Mutating a nanobody against an M23 family peptidase

Target, a Microbacteriaceae M23 family peptidase (possibly one domain): MHRPSPLRQITTRRARILRVLFITVLIGSTNLMTAPHVSGEPGGWRWPVEASPQVTRPFALDTPYGPGHRGIDIAAEPGSEVVAPAAGVVRFSGFVVDRPVLSIQHADGALTSYEPVVSDLHPGAPVLAGQRIGTLSPDHRHTPEGALHVGLRQEGAYLDPAPYFDALRPRAAVLLPLYR

Starting nanobody: QVQLQESGGGLVQAGGSLRLSCAASERLSDLDAMGWFRQGPGKEREFAAAIDLFDGSTYYADSVKGRFTISRDNDKNTVYLQMNSLKPDDTAVYYCAAALILREDVVYNEKAYQYWGQGTQVTVSS

Modelled complex:
């Protein structure tokens, strides 16, 4: 789909996603980016690390409390294995200045990025959901405690990756039956 | 994979103006940023200007602030550098650069850009 980039005014509020602008579920966003609409509700993204799912820094564009955050930070131990949340083709693998970055182009037009990830995959390599794509580098500068940064860009806009992960979706309580 | 083609360089008198163009082989909406670096005779390449293609923010080296303006035309997949009040010290080869993945804190660093044009010569005479 060929779309023009968002206008500057829109980017100070991010997020529109145009047009798309239909009746949507509004998610409150004092510290999380919320879109008033859900464009392409994806489920099925695998959690990319072995640790228990935990977002340590949420997506936050145009936040009144500090600089924006164009992705999410996920709790992870440096040196741990990173897997692809969804299938795609590697678009970039290498250093951006002082951090190794891996990015994956997906069939729906989304581009995801993972840093700091050291990978031996090369651009053009196909990857499956859950496939190992690299190792969380211990020599990273994103946070002192170590975290995986996941970015999502689609149609020229940064989007919140969190709703795409199955592990972060709300779940109904499940009561197991008791047998007698 | 992204190809960049600069144009608009040439010879100009001090105090004059030039507009450089950089056409990209991909849509600008598929890139995080584009910018201009320049290399004067016997000097290292240095940052001149950049534009964040997501939010439209512009960045300038102190040496060009107020004289240079970076802009874009998404329909033509082209970024422009309007250079006004040119000085002999602006004489350089100007390189267009593009980043598929950019971090805001490194927008001035040439190692943050993955794709480069061949350069266009700008010469400012006294």
């Amino acid at each position: 789909m060929h779309r023009p980039s968002p206008l500057r005014q829109i980017t100070t509020r991010r997020a529109r996603i145009l047009r798309v602008l239909f009746i949507t579920v509004l998610i409150g966003s004092t510290n999380l980016m919320t879109a008033p609409h859900v464009s392409g509700e994806p489920g099925g993204w695998r959690w990319p690390v072995e640790a228990s799912p935990q977002v340590t820094r949420p997506f936050a564009l145009d936040t009144p409390y500090g600089p924006g955050h164009r992705g999410i930070d996920i709790a992870a131990e440096p040196g741990s294995e990173v897997v692809a949340p969804a299938a795609g083709v590697v678009r970039f693998s290498g250093f951006v200045v002082d951090r190794p970055v891996l990015s994956i182009q997906h069939a729906d037009g989304a581009l995801t990025s993972y840093e700091p990830v050291v990978s031996d995959l090369h651009p053009g390599a196909p990857v499956l959901a859950g496939q190992r794509i690299g190792t969380l580098s211990p020599d990273h500068r994103h946070t002192p405690e170590g975290a995986l940064h996941v970015g999502l860009r689609q149609e020229g806009a940064y989007l919140d990756p969190a709703p795409y992960f199955d592990a972060l979706r709300p779940r109904a309580a499940v009561l197991l039956p008791l047998y007698r | 994979q992204v190809q960049l083609q600069e144009s608009g360089g040439g010879l100009v008198q001090a105090g004059g103006s030039l507009r450089l163009s950089c056409a990209a082989s991909e849509r600008l909406s598929d890139l995080d940023a584009m910018g201009w670096f320049r290399q004067g005779p016997g000097k290292e390449r240095e940052f001149a200007a950049a534009i964040d293609l997501f939010d439209g923010s512009t960045y300038y080296a102190d040496s060009v602030k107020g004289r240079f303006t970076i802009s874009r035309d998404n329909d033509k997949n082209t970024v422009y550098l309007q250079m006004n009040s040119l000085k002999p010290d602006d004489t350089a080869v100007y390189y267009c650069a593009a980043a598929l993945i950019l971090r805001e804190d490194v927008v001035y660093n040439e190692k943050a850009y993955q794709y480069w044009g061949q350069g266009t010569q700008v010469t400012v005479s006294s």

The target site combines four arginines (Arg70, Arg91, Arg99, Arg153), hydrophobic Phe92, Val96 and Val97, and a loop spanning Gln154 to Tyr158. Numbering is sequential along each chain, not an antibody scheme, and mutations are always in the binder. All structures and binding effects are computed predictions, however plausible, and none is measured.

1. F54Y and N109Y change a CDR2 ring resting on target Gly156 and a CDR3 residue grazing target Val97. Predicted affinity turns out about the same. The pose is too uncertain to interpret, and the starting sequence remains the working design.

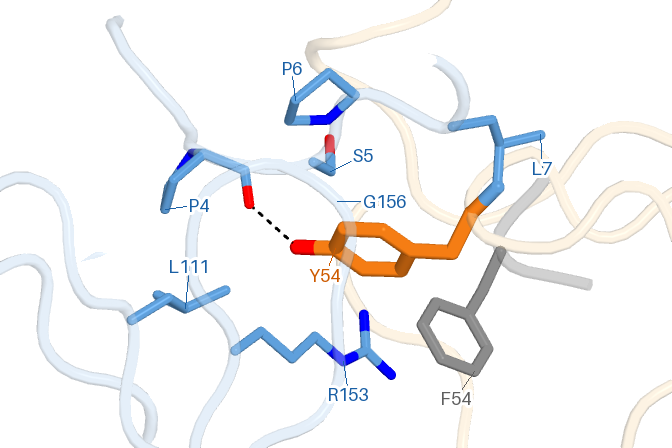
F54Y with target Arg153 and Gly156, showing the old side chain in gray, the new in orange and the target in blue. These views use one predicted model apiece and draw its polar contacts as dashes; some don't hold up in repeat predictions, and the text doesn't count them.

2. R103P replaces a CDR3 arginine that hydrogen-bonds to the target's Val96 backbone and pairs with Asp98, but lies against Arg99. Modelled binding improves. The pose shifts, and proline packs on target Val96 and Arg99, plausibly relieving repulsion and stiffening the loop. This becomes the working design.

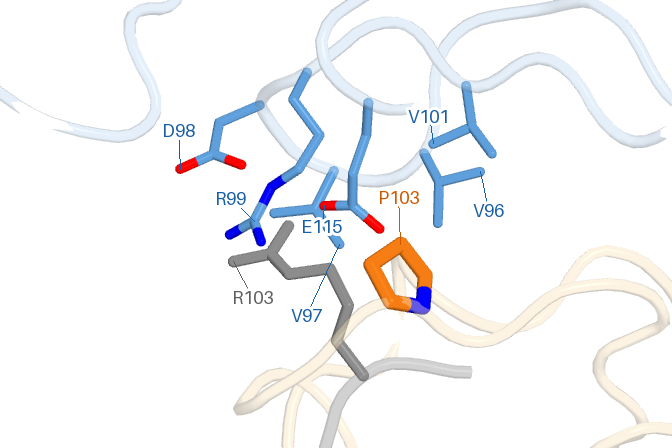
R103P with target Val96, Asp98 and Arg99.

3. A33G alters a CDR1 residue without steady contacts, and S57K a CDR2 serine brushing target Arg70. The variant is predicted to bind better. In a shifted pose, Lys57 pairs with target Asp62 despite nearby Arg70, and binder Asp105 pairs with target Arg99. These salt bridges may explain the gain. Both mutations stay.

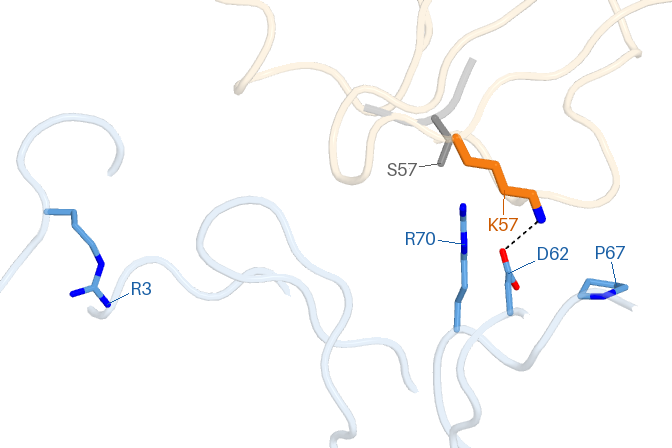
S57K with target Asp62 and Arg70.

4. D55N, Y59L and P103K change an aspartate paired with target Arg70, a tyrosine grazing it, and the new proline. Predicted binding suffers, so they are dropped. Asn55 loses the salt bridge and Leu59 has no steady partner. Lys103 pairs with target Glu115 but returns positive charge beside Arg99, perhaps a poor trade.

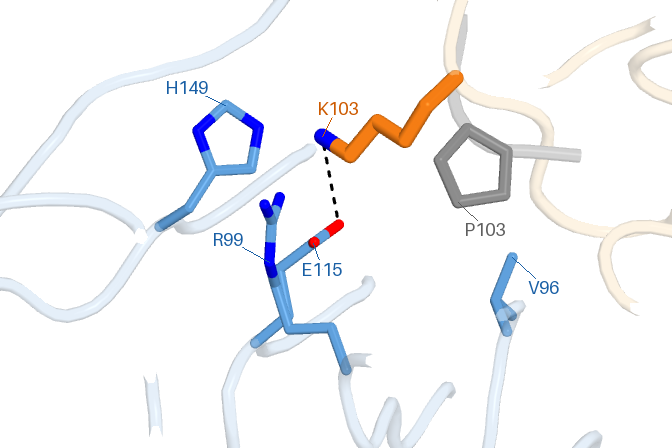
P103K with target Arg99 and Glu115.

5. D30E, F54R and N109R alter residues touching, respectively, target Arg91 (through a backbone hydrogen bond), the 153–158 stretch and Val97. Computed affinity turns out much higher, and all three carry forward. The pose shifts and binder Glu26 pairs with target Arg91, but Glu30 makes little contact and Arg54 lies near like-charged target Arg153. The contacts don't explain so large a gain.

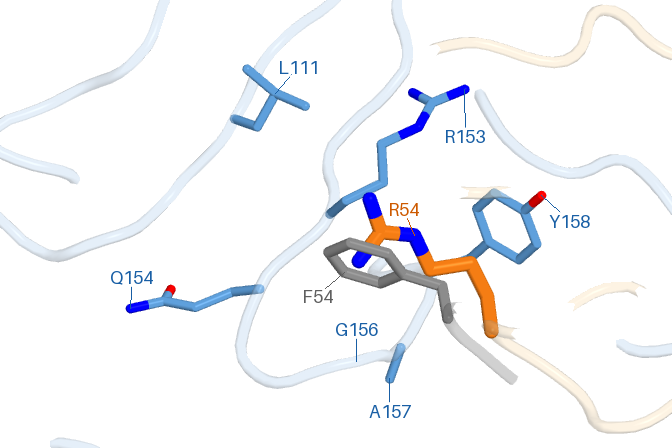
F54R with target Arg153, Gly156 and Tyr158.

6. Consider D52Y, K57R and P103Q, at residues that hold target Arg70 and Tyr158, pair with Asp62, and pack on Val96, respectively. Modelled binding worsens sharply, and the working design stands. Tyr52 and Gln103 hardly reach the target, while Arg57 turns to target Tyr65. Losing two salt bridges is a likely cause.

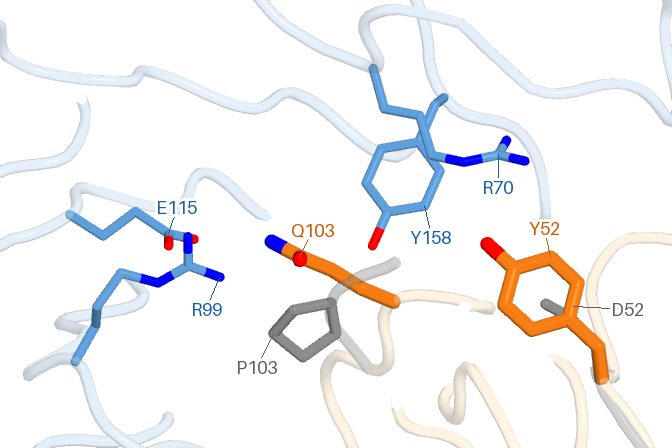
P103Q and D52Y with target Arg70, Arg99, Glu115 and Tyr158, the old binder overlaid on the new pose.

7. D55Y, L100V and L102W replace a partner of target Arg70 and two CDR3 leucines, one against target Arg91, the other skimming Arg153 and Tyr158. The variant is expected to bind far worse and is discarded. Val100 retains Arg91 and Trp102 adds little. Tyr55 trades its salt bridge for packing on target Pro64, which may be the main cost.

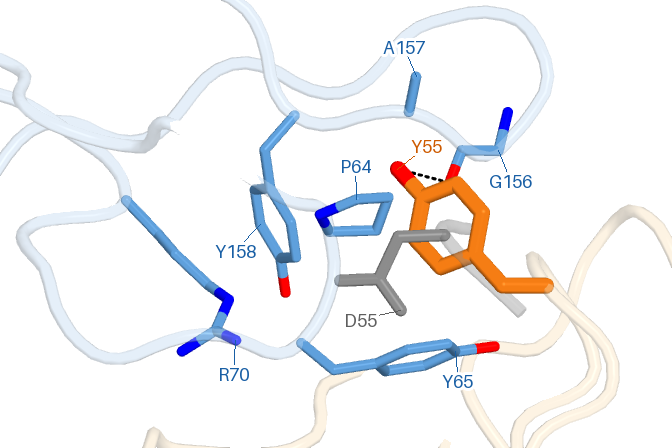
D55Y with target Pro64 and Arg70.

8. E30D and R54F restore two starting residues, where glutamate grazes target Arg91 and arginine lies along the 153–158 stretch. Predicted binding suffers badly, so neither stays. Phe54 still covers that stretch but misses target Tyr158, as does the packing of binder Asp52, possibly loosening this patch.

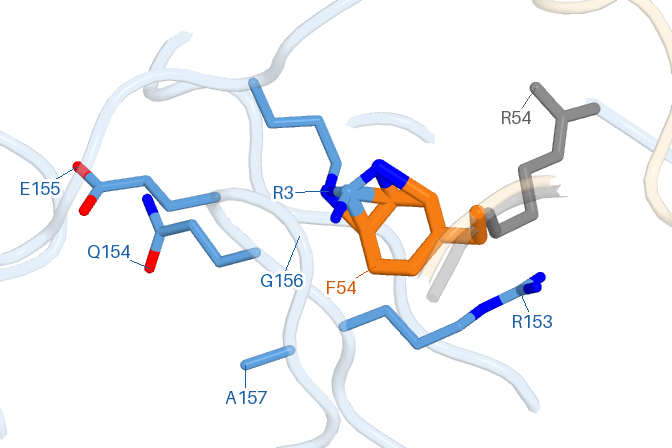
R54F with target Arg153 through Ala157, the old binder overlaid on the new pose.

9. S29T and Y59W change a CDR1 serine brushing target Glu155 and Gly156, and a tyrosine now hydrogen-bonded to target Arg70. Modelled affinity turns out much lower, and both are rejected. Thr29 has no steady contact, and Trp59 loses the hydrogen bond. Binder Glu104 also loses its bond to the Arg70 backbone, suggesting wider disruption there.

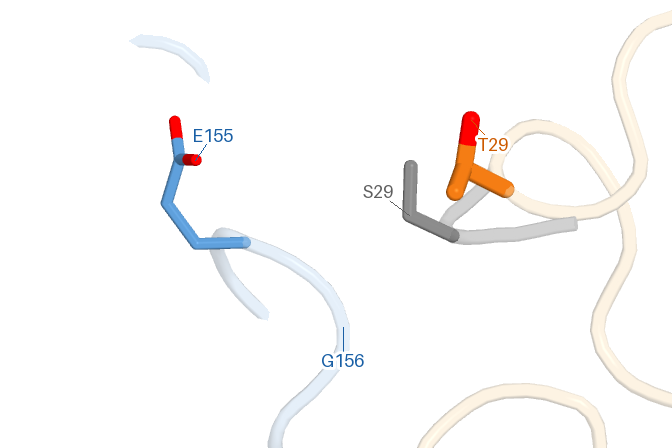
S29T with target Glu155 and Gly156.

10. Consider R54Y alone, replacing the arginine against target Arg153 and Tyr158. Predicted binding worsens, so Arg54 stays. Tyrosine adds hydrogen bonds to the target backbone at 154–156, yet binder Glu26 loses target Arg91. Richer local contacts apparently need not improve the whole interface.

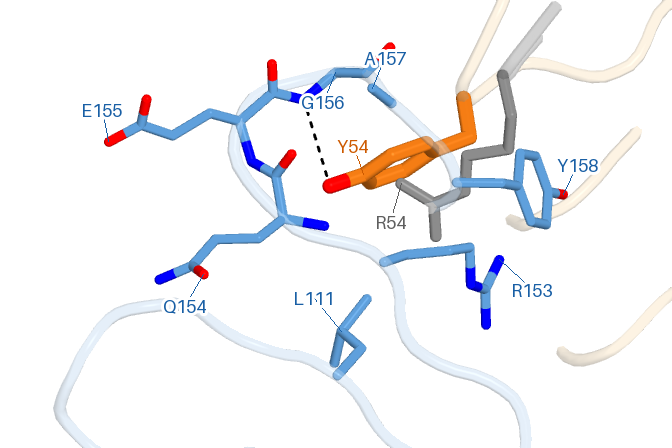
R54Y with target Arg153 through Tyr158.

11. E30D alone shortens the glutamate skimming target Arg91 and Gln105. The variant is predicted to bind about equally, and Glu30 remains. Aspartate is similarly peripheral, which points to R54F as the main liability in variant 8.

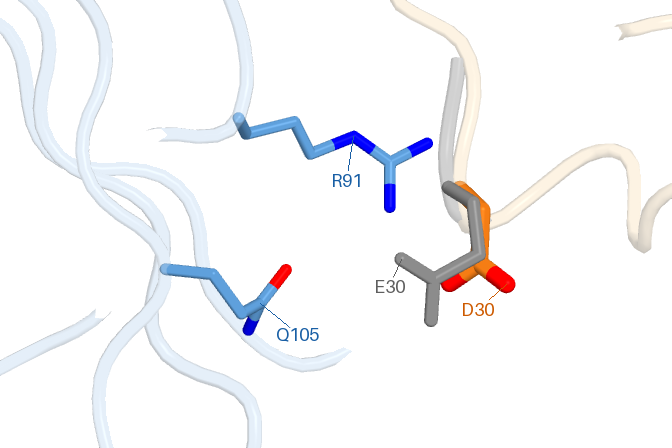
E30D with target Arg91 and Gln105.

12. D32N, Y59W and L100Y alter binder residues that pair with target Arg153, hydrogen-bond to Arg70 and pack on Arg91, respectively. Computed binding suffers greatly, and none is kept. Tyr100 preserves the packing, but Asn32 offers only neutral hydrogen bonds and Trp59 loses contact. Weaker holds on two arginines could account for the drop.

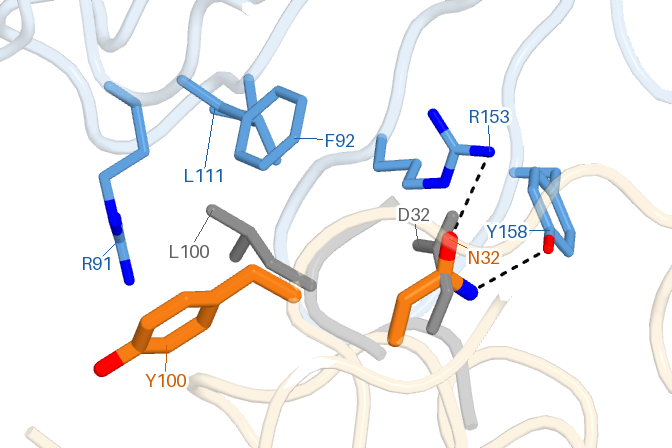
D32N and L100Y with target Arg91, Arg153 and Tyr158.

13. D52Y, R54I and D55Y replace both CDR2 aspartates paired with target Arg70, plus the arginine along the 153–158 stretch. Predicted affinity turns out far lower, leaving the working design unchanged. Ile54 packs much as arginine does, but the tyrosines cannot form salt bridges, and binder Lys57 and Tyr59 lose their polar contacts too. This network's collapse is the likely reason.

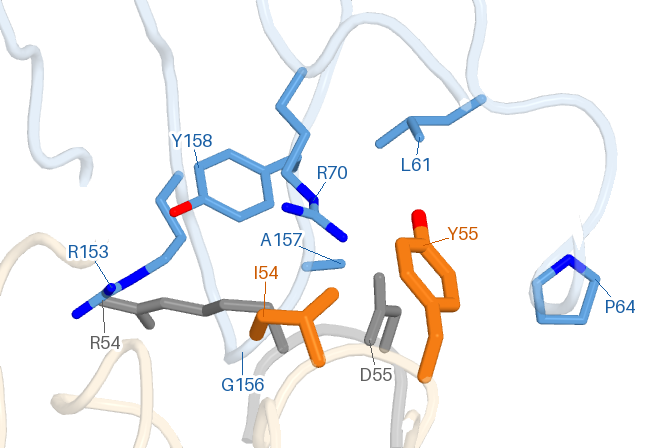
R54I and D55Y with target Pro64, Arg70, Arg153 and Tyr158.

14. Consider R54F, I101G and P103F, at residues packed on the target's 153–158 stretch, its Ser103 and Ser113, and its Val96, respectively. Modelled binding worsens markedly, so these are dropped. Phe54 still packs, but Gly101 barely reaches the target and Phe103 finds no steady partner. CDR3 plausibly loses both grip and rigidity.

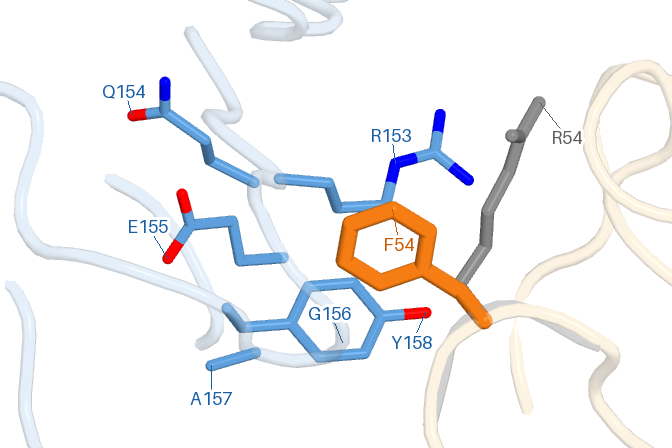
R54F with target Arg153 through Tyr158, the old binder overlaid on the new pose.

15. R54F, I101A and R109N change residues lying on the target's 153–158 stretch, its two serines and its Val97. The variant is predicted to bind better and becomes the working design. As the pose shifts, Ala101 settles on target Phe92, Asn109 keeps Val97, and binder Asp32 pairs with both Arg91 and Arg153 of the target. No mutation is isolated, but the contrast with variants 8 and 14 suggests that Phe54's value depends on CDR3.

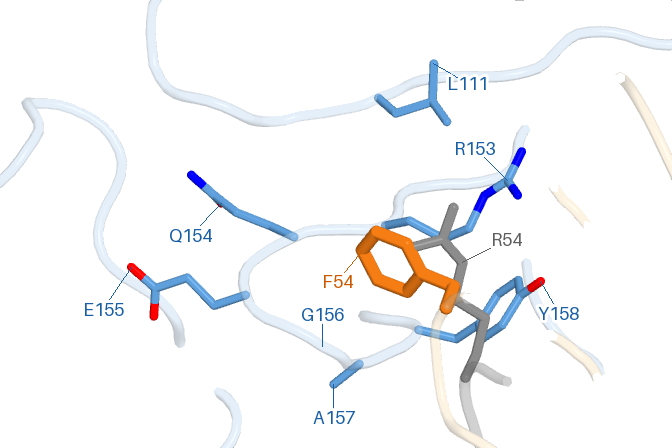
R54F with target Arg153, Gln154, Gly156 and Ala157.

Variant 15 is the best overall, carrying D30E, A33G, S57K, I101A and R103P. It has a confidently modelled interface and is predicted to bind far better than the start.

Final sequence: QVQLQESGGGLVQAGGSLRLSCAASERLSELDGMGWFRQGPGKEREFAAAIDLFDGKTYYADSVKGRFTISRDNDKNTVYLQMNSLKPDDTAVYYCAAALALPEDVVYNEKAYQYWGQGTQVTVSS

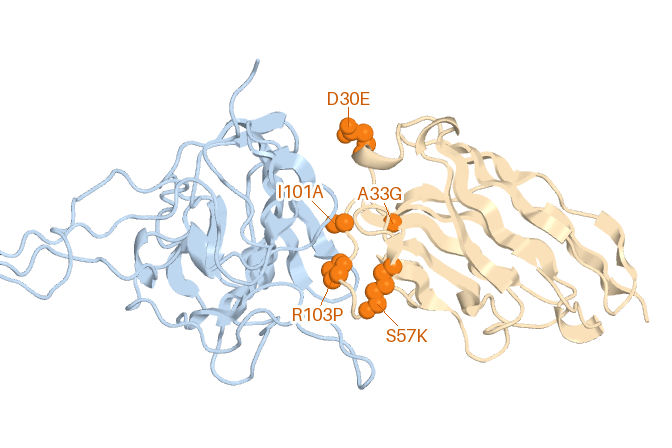
The final complex, with the target pale blue, the binder pale orange and side chains differing from the start as orange spheres.

The predictions favor acidic binder residues facing the target's arginines: Asp32 for Arg91 and Arg153, Asp105 for Arg99, and Asp52, Asp55 and Glu104 for Arg70. Binder Tyr59 adds a hydrogen bond to Arg70, and Lys57 complements target Asp62.

They also favor compact nonpolar packing from CDR3, with Leu100 and Ala101 on target Phe92, Pro103 on Val96, and Val106 on Val97. Position 54 covers the 153–158 stretch with arginine or phenylalanine, depending on context, while position 30 accepts either acid.

Avoid positive charge at 103, beside target Arg99. Be wary of neutralizing Asp32, Asp52 or Asp55, or replacing Tyr59: every such variant has lower predicted affinity, although each also carries other mutations.